A tryptophan, the only one in the target's sequence, stood at one end of a largely helical surface rich in aromatic side chains. The target was a TetR family transcriptional regulator from Bacillales with a Firmicutes-type C-terminal domain, and the binder was a helical minibinder of 64 residues. All structures and binding outcomes here came from a predictive model, and none was measured.

Target sequence: MNELRKLCASAAELDFKEGNVIWFKYFESNYLFFSTMLTSKGASAFRSKFLELVIEELKGEVNITEGKNQGLSKDVILTFFGSAIVGVVESYFTKGIPDPPHVAAEQLGILLDRNL

Starting binder: MDEEIEKAILEAMRNAIEEVRKNPGAADKGPVKSLVKLVYPYVPAGGPEMREVFKELLEVLRKS

Co-folded model of the target and the binder:
Amino acid sequence: MNELRKLCASAAELDFKEGNVIWFKYFESNYLFFSTMLTSKGASAFRSKFLELVIEELKGEVNITEGKNQGLSKDVILTFFGSAIVGVVESYFTKGIPDPPHVAAEQLGILLDRNL
Amino acid sequence: MDEEIEKAILEAMRNAIEEVRKNPGAADKGPVKSLVKLVYPYVPAGGPEMREVFKELLEVLRKS
């Protein structure tokens, strides 16, 4: 019984790629919104709100305190990965011709799988 | 409010409304729900169009 539960949890924890594709397609479809808000005079406030939402989503998708980062502070894990995700998203909007969403999502997903 | 910011917010909300109408499952996805949280602080400072489009966005999310 415990082995089946472990197997199910492991499978759920290993698939960031599908979620990232949905998010990067959303970013591509709303390129003007994100590029405007992230480069505007109010960008600091917008970035802080966006980071808050990314951390909230990260909490909801994986149990980040029971895997490869077991024993680390939950706040440290969330801040580290949340900030890294926001940094990658900002890079997506600052490139001249953005990568296709599946490429950007796959790269981010591999990084998250390797470290979460 | 800055006209460029208001235009960008309106476009994002209209895109989300269209997406939910085409694909009702999109309403349950994190990106669309997150848009509401990102734009709602700007709605009071916007014009009548901002309020009307925001109302429409909330309605399509409620019905989905």

At the outset, binder helix 1 lay against the target's Phe33, Thr36, Met37 and Ser40. Helix 2 set Pro31 against the target's Ile22, Trp23 and Tyr26, and Leu38 among its Phe33, Phe34, Phe46, Lys49, Phe50 and Leu53. Each mutant was made from, and compared with, the best binder up to that point, called the working design.

Once P31H/K37R was introduced, the predicted interaction weakened. In helix 2, Pro31 had touched the target's Ile22, Trp23 and Tyr26, with a backbone hydrogen bond to Tyr26, whereas His31 kept only the Tyr26 packing. Arg37 gained the target's Phe16 and a salt bridge to Glu56, but the binder shifted and its Glu4 left the target's Thr36. The losses may have outweighed the new charge pair.

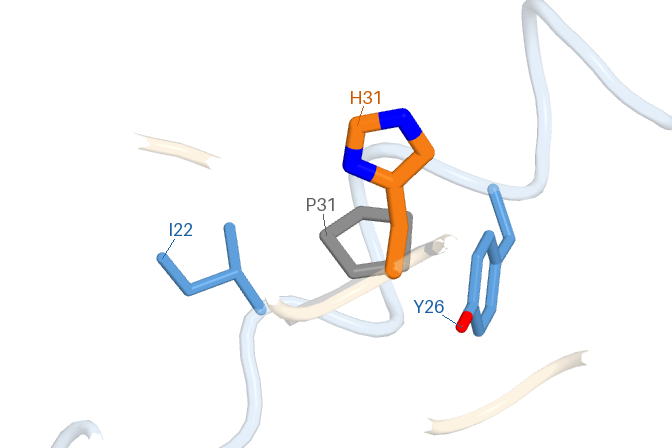
P31H beside target Ile22 and Tyr26, with the old binder laid onto the new pose; close-ups show old side chains in gray, new ones in orange and target residues in blue. Dashes in these pictures mark polar contacts in a single prediction; the text counts only contacts that most of the models share.

Y42P produced computed binding about equal to that of the working design. Tyr42 of helix 2 had rested on the target's Met37, and proline found no lasting partner, suggesting that this contact contributed little at that stage. Tyrosine was retained.

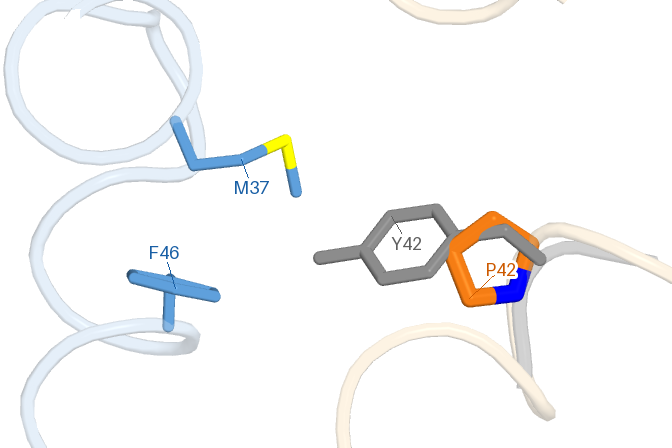
Y42P with target Met37 and Phe46.

The modelled interface after A8H/A12L/P31N was far less stable. The two helix 1 alanines had sat against the target's Thr36 and Phe33, and Pro31 against its Trp23 and Tyr26. The mutant could not be placed reliably, so crowding at the alanine sites and a polar amide among aromatic rings were only possible explanations.

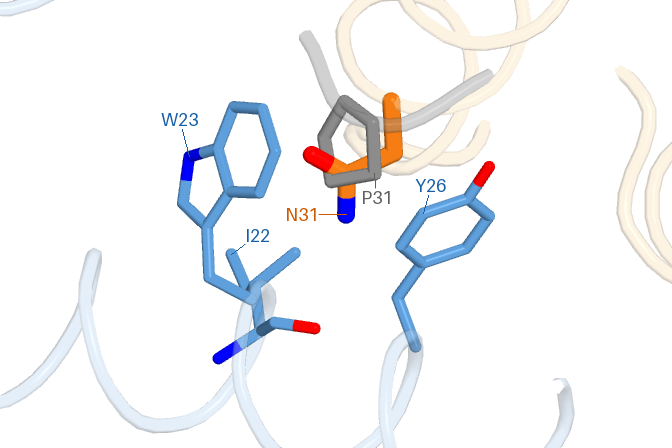
P31N with target Ile22, Trp23 and Tyr26, the mutant laid onto the earlier pose.

E4R/G30H/P31H appeared to have little effect on predicted binding. Gly30 of helix 2 had only grazed the target's Trp23 and Glu57; His30 lay against both and hydrogen-bonded to Glu57. Meanwhile His31 gave up the target's Ile22 and the backbone bond to Tyr26, and Arg4 in helix 1 scarcely reached the target's Thr36. Gains and losses may have cancelled.

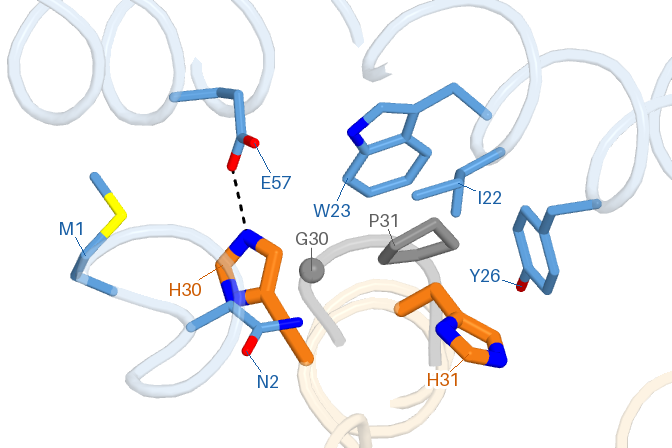
P31H and G30H with target Ile22, Trp23, Tyr26 and Glu57.

For G30H alone, the computed result was a gain in binding over the working design. Where glycine had offered no side chain, histidine's polar ring met the target's Glu57 and hydrogen-bonded to it. Elsewhere, binder Tyr40 bonded to the target's Lys49, and Tyr42 reached its Phe46. G30H was carried forward, and its benefit implied that E4R, P31H or both had offset it earlier.

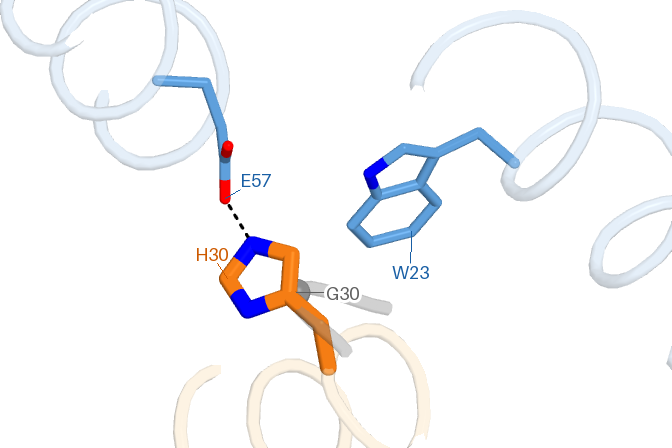
G30H with target Trp23 and Glu57.

Engineered into the working design, V32A loosened predicted binding. Val32 of helix 2 had merely brushed the target's Tyr26, yet with alanine there, binder Pro31, Tyr40 and Tyr42 lost the target's Ile22, Lys49 and Phe46, respectively. The branched valine may have helped hold the helix in position.

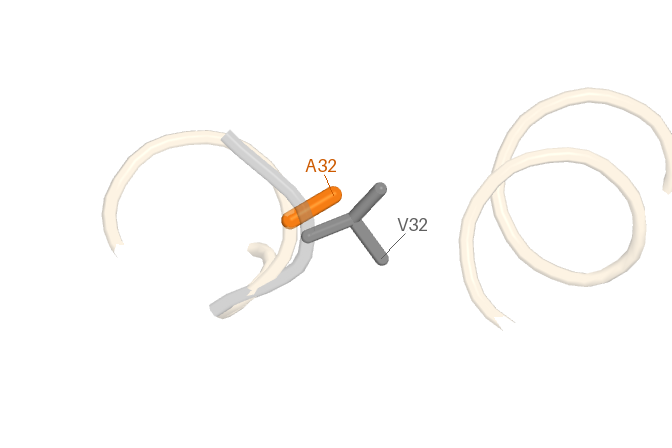
V32A, with no target residue near enough to be drawn.

With A16N/S34F in place, the modelled interaction strengthened. Ala16 of helix 1 had made no lasting contact, while the Asn16 amide hydrogen-bonded to the target's Tyr26 and Asn30. In helix 2, Ser34 had touched only the target's Trp23, and phenylalanine extended to its Phe50 and Leu53, a plausible match for that nonpolar patch. Binder Pro31 regained its backbone bond to Tyr26 but left Ile22, and the Tyr40 bond disappeared. Both substitutions were kept, their separate shares unknown.

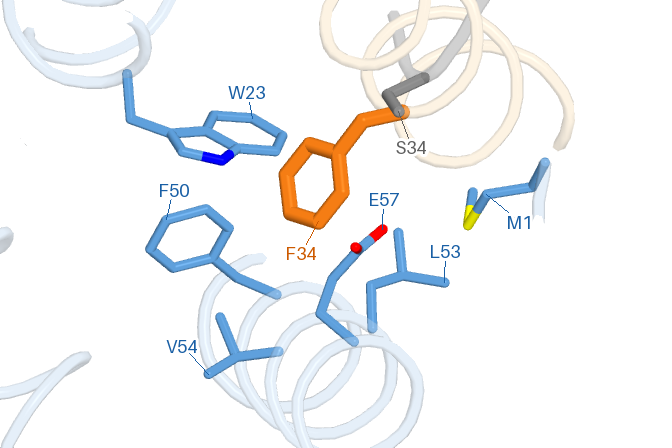
S34F with target Trp23, Phe50, Leu53, Val54 and Glu57.

H30F gave predicted binding roughly equivalent to the working design's. Phenylalanine still lay against the target's Trp23 and Glu57 but could not hydrogen-bond to the glutamate. A ring filling this space therefore seemed sufficient even without the bond. His30 stayed.

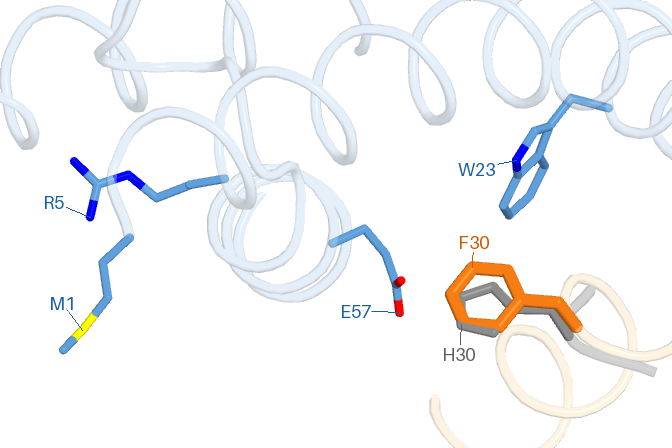
H30F with target Met1, Arg5, Trp23 and Glu57.

After A12L/Y42W, the interface was expected to be much less stable. Both larger side chains added partners, Leu12 reaching the target's Asn30 and Trp42 its Ala45. However, binder Asn16 stopped packing against the target's Tyr26, Pro31 lost its bond to that tyrosine, and Leu35 moved from the target's Phe33 to its Phe34. Added bulk may have unseated the helices, so new contacts did not guarantee a better fit.

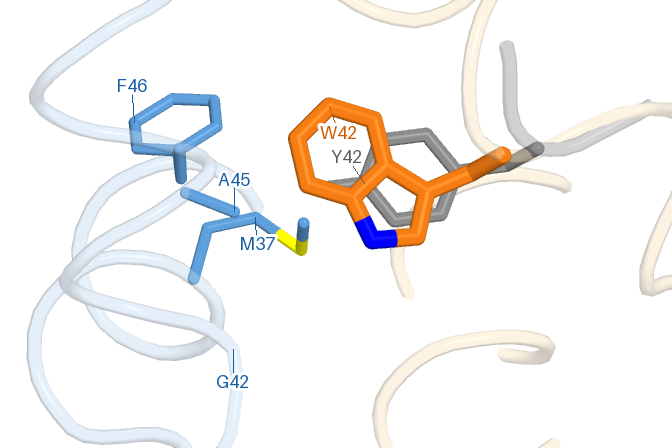
Y42W with target Met37, Gly42, Ala45 and Phe46.

E11K/A27E seemed to leave computed binding unchanged. Lys11 in helix 1 leaned on the target's Leu32, which glutamate had only skimmed, while loop position 27 remained without a steady partner. Binder Pro31 lost its backbone bond to the target's Tyr26. The exchanges apparently mattered little overall, and neither substitution was adopted.

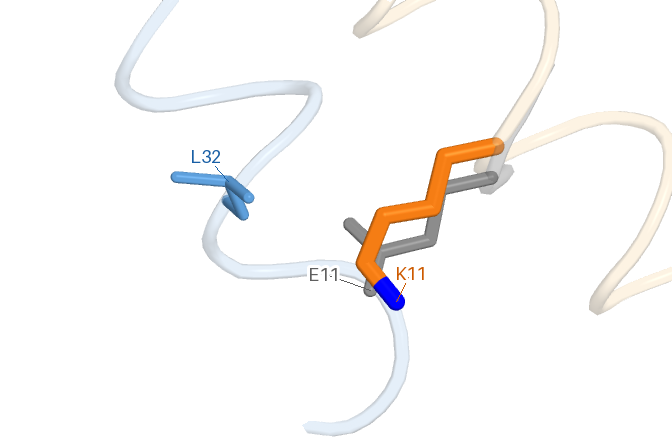
E11K with target Leu32.

For L35A, the prediction was a loss of binding relative to the working design. Leu35 of helix 2 had covered the target's Phe33; alanine touched its Tyr26 instead, and binder Asn16 lost its bonds to the target's Tyr26 and Asn30. A large side chain here probably supported the neighbouring polar contacts as well.

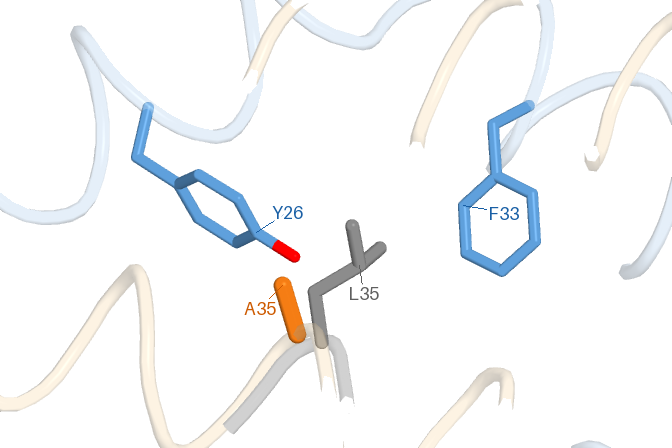
L35A with target Tyr26 and Phe33.

Built into the working design, P31L/K37R/F54Y tightened modelled binding. Leu31 preserved proline's contacts with the target's Trp23 and Tyr26, including the backbone bond, and binder Leu35 also gained Tyr26. Arg37 stayed on the target's Leu53 and added a salt bridge to Glu56, while position 54 in helix 3 had no steady target contact before or after. All three were carried forward, with none individually credited. K37R had earlier been part of a loss alongside P31H, hinting that a nonpolar residue suited position 31 better.

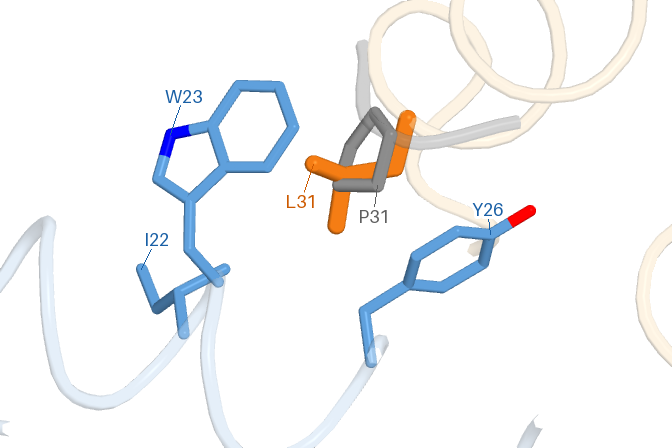
P31L with target Ile22, Trp23 and Tyr26.

Once L35Y was introduced, the predicted interaction persisted at about the same strength. Tyrosine covered the target's Tyr26 and Phe33 as leucine had, consistent with a need for bulk more than for one shape. Binder Leu31 gained the target's Ile22 but lost its backbone bond, while Ile9 and Val39 left the target's Met37 and Phe33, respectively. Leucine remained.

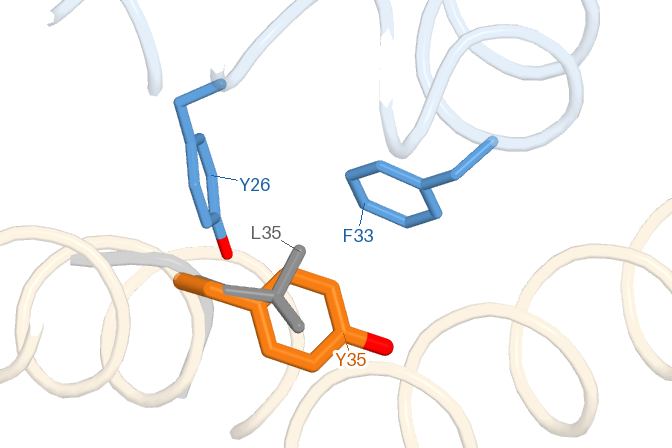
L35Y with target Tyr26 and Phe33.

I9D produced far looser computed binding than the working design. Ile9 of helix 1 had lain against the target's Phe33 and Met37. No dependable placement emerged for the mutant, but burying a carboxylate against these nonpolar side chains would probably be costly.

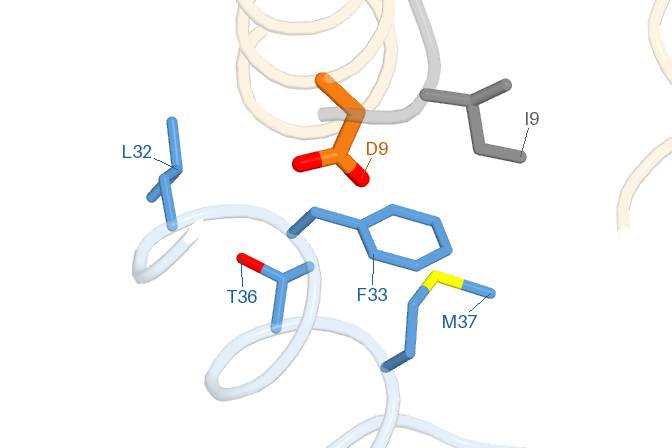
I9D with target Leu32, Phe33, Thr36 and Met37, the mutant laid onto the earlier pose.

The interface after I9R was predicted to be far less stable. Arginine still reached the target's Phe33 and Met37, and only binder Tyr42's contact with the target's Phe46 vanished, which hardly explained so large a drop. Since both charges fared badly, position 9 seemed to require a hydrophobic side chain.

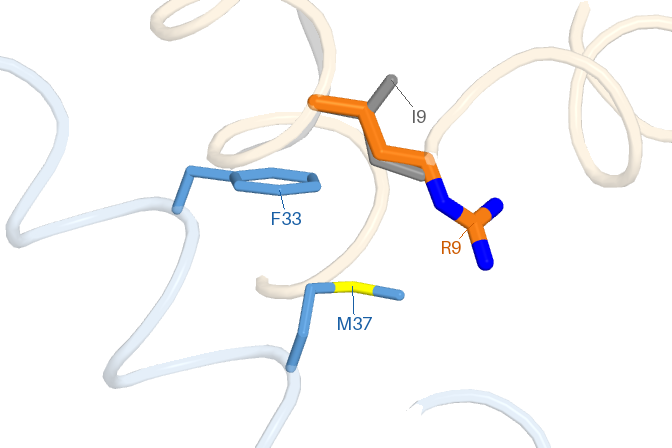
I9R with target Phe33 and Met37.

I5L/R37K/L38F appeared to impair modelled binding severely. Leu5 in helix 1 lost the target's Ser40, and Lys37 lost the bridge to its Glu56. Phe38 kept all of leucine's partners, but binder Ile9, Leu35 and Tyr42 lost the target's Met37, Tyr26 and Phe46, respectively. The larger ring may have propped the surfaces apart, although no substitution was tested alone.

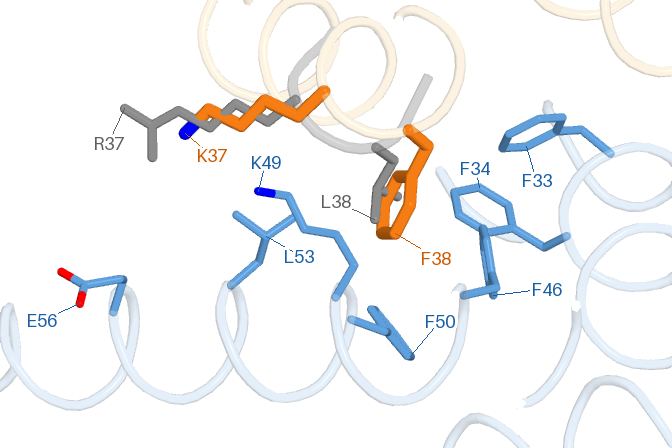
L38F and R37K with target Phe33, Phe34, Phe46, Lys49, Phe50, Leu53 and Glu56.

For E11V, computed binding came out near parity with the working design. Glu11 by then rested on the target's Leu32, and valine did likewise. Glutamate, lysine and valine had all been tolerated, suggesting that charge mattered little here. Glu11 was retained.

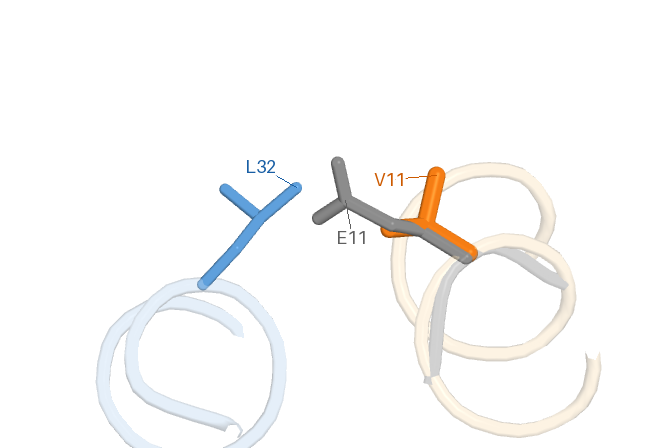
E11V with target Leu32.

Placed in the working design, N16A/L31P greatly loosened predicted binding. Ala16 forfeited the hydrogen bonds to the target's Tyr26 and Asn30, and Pro31 recovered the target's Ile22 but lacked the backbone bond to Tyr26. The target's Phe33 also lost binder Leu38 while gaining Ala8. This double reversion suggested that the bonds around Tyr26 mattered, without separating the two positions.

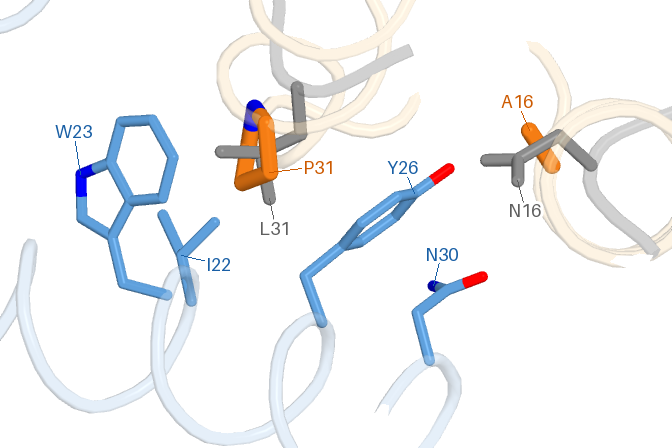
L31P and N16A with target Ile22, Trp23, Tyr26 and Asn30.

The best design overall carried A16N/G30H/P31L/S34F/K37R/F54Y. It was predicted to bind far better than the starting binder, and its interface was modelled with confidence.

Final binder: MDEEIEKAILEAMRNNIEEVRKNPGAADKHLVKFLVRLVYPYVPAGGPEMREVYKELLEVLRKS

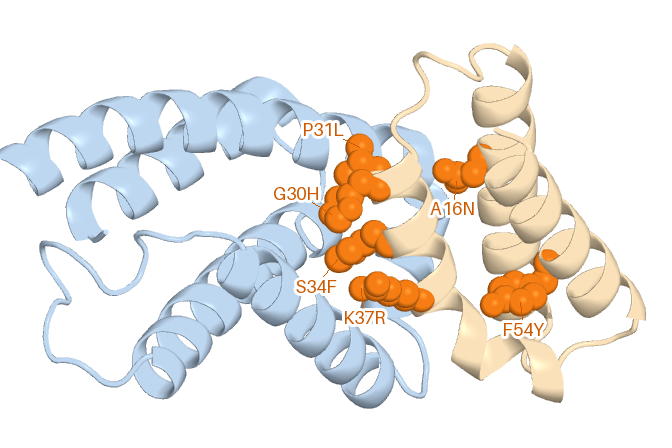
The whole final complex, with the target in pale blue, the binder in pale orange and side chains that differ from the start as orange spheres.

The predictions favored a hydrophobic center on the binder: Ile9 against the target's Phe33 and Met37, Leu38 within its phenylalanine cluster, and leucine or tyrosine at position 35 over its Tyr26 and Phe33. Near the target's Trp23, they favored a ring at binder position 30 and, as parts of combined substitutions, leucine at 31 and phenylalanine at 34. The preferred design also matched polar groups, pairing binder Asn16 with the target's Tyr26 and Asn30, and binder Arg37 with its Glu56. Binder position 11 was permissive. The predictions disfavored charge at position 9 and trimming Val32 or Leu35 to alanine. Less certainly, because these changes never came alone, they argued against enlarging Ala8, Ala12 or Leu38 and against polar side chains at position 31.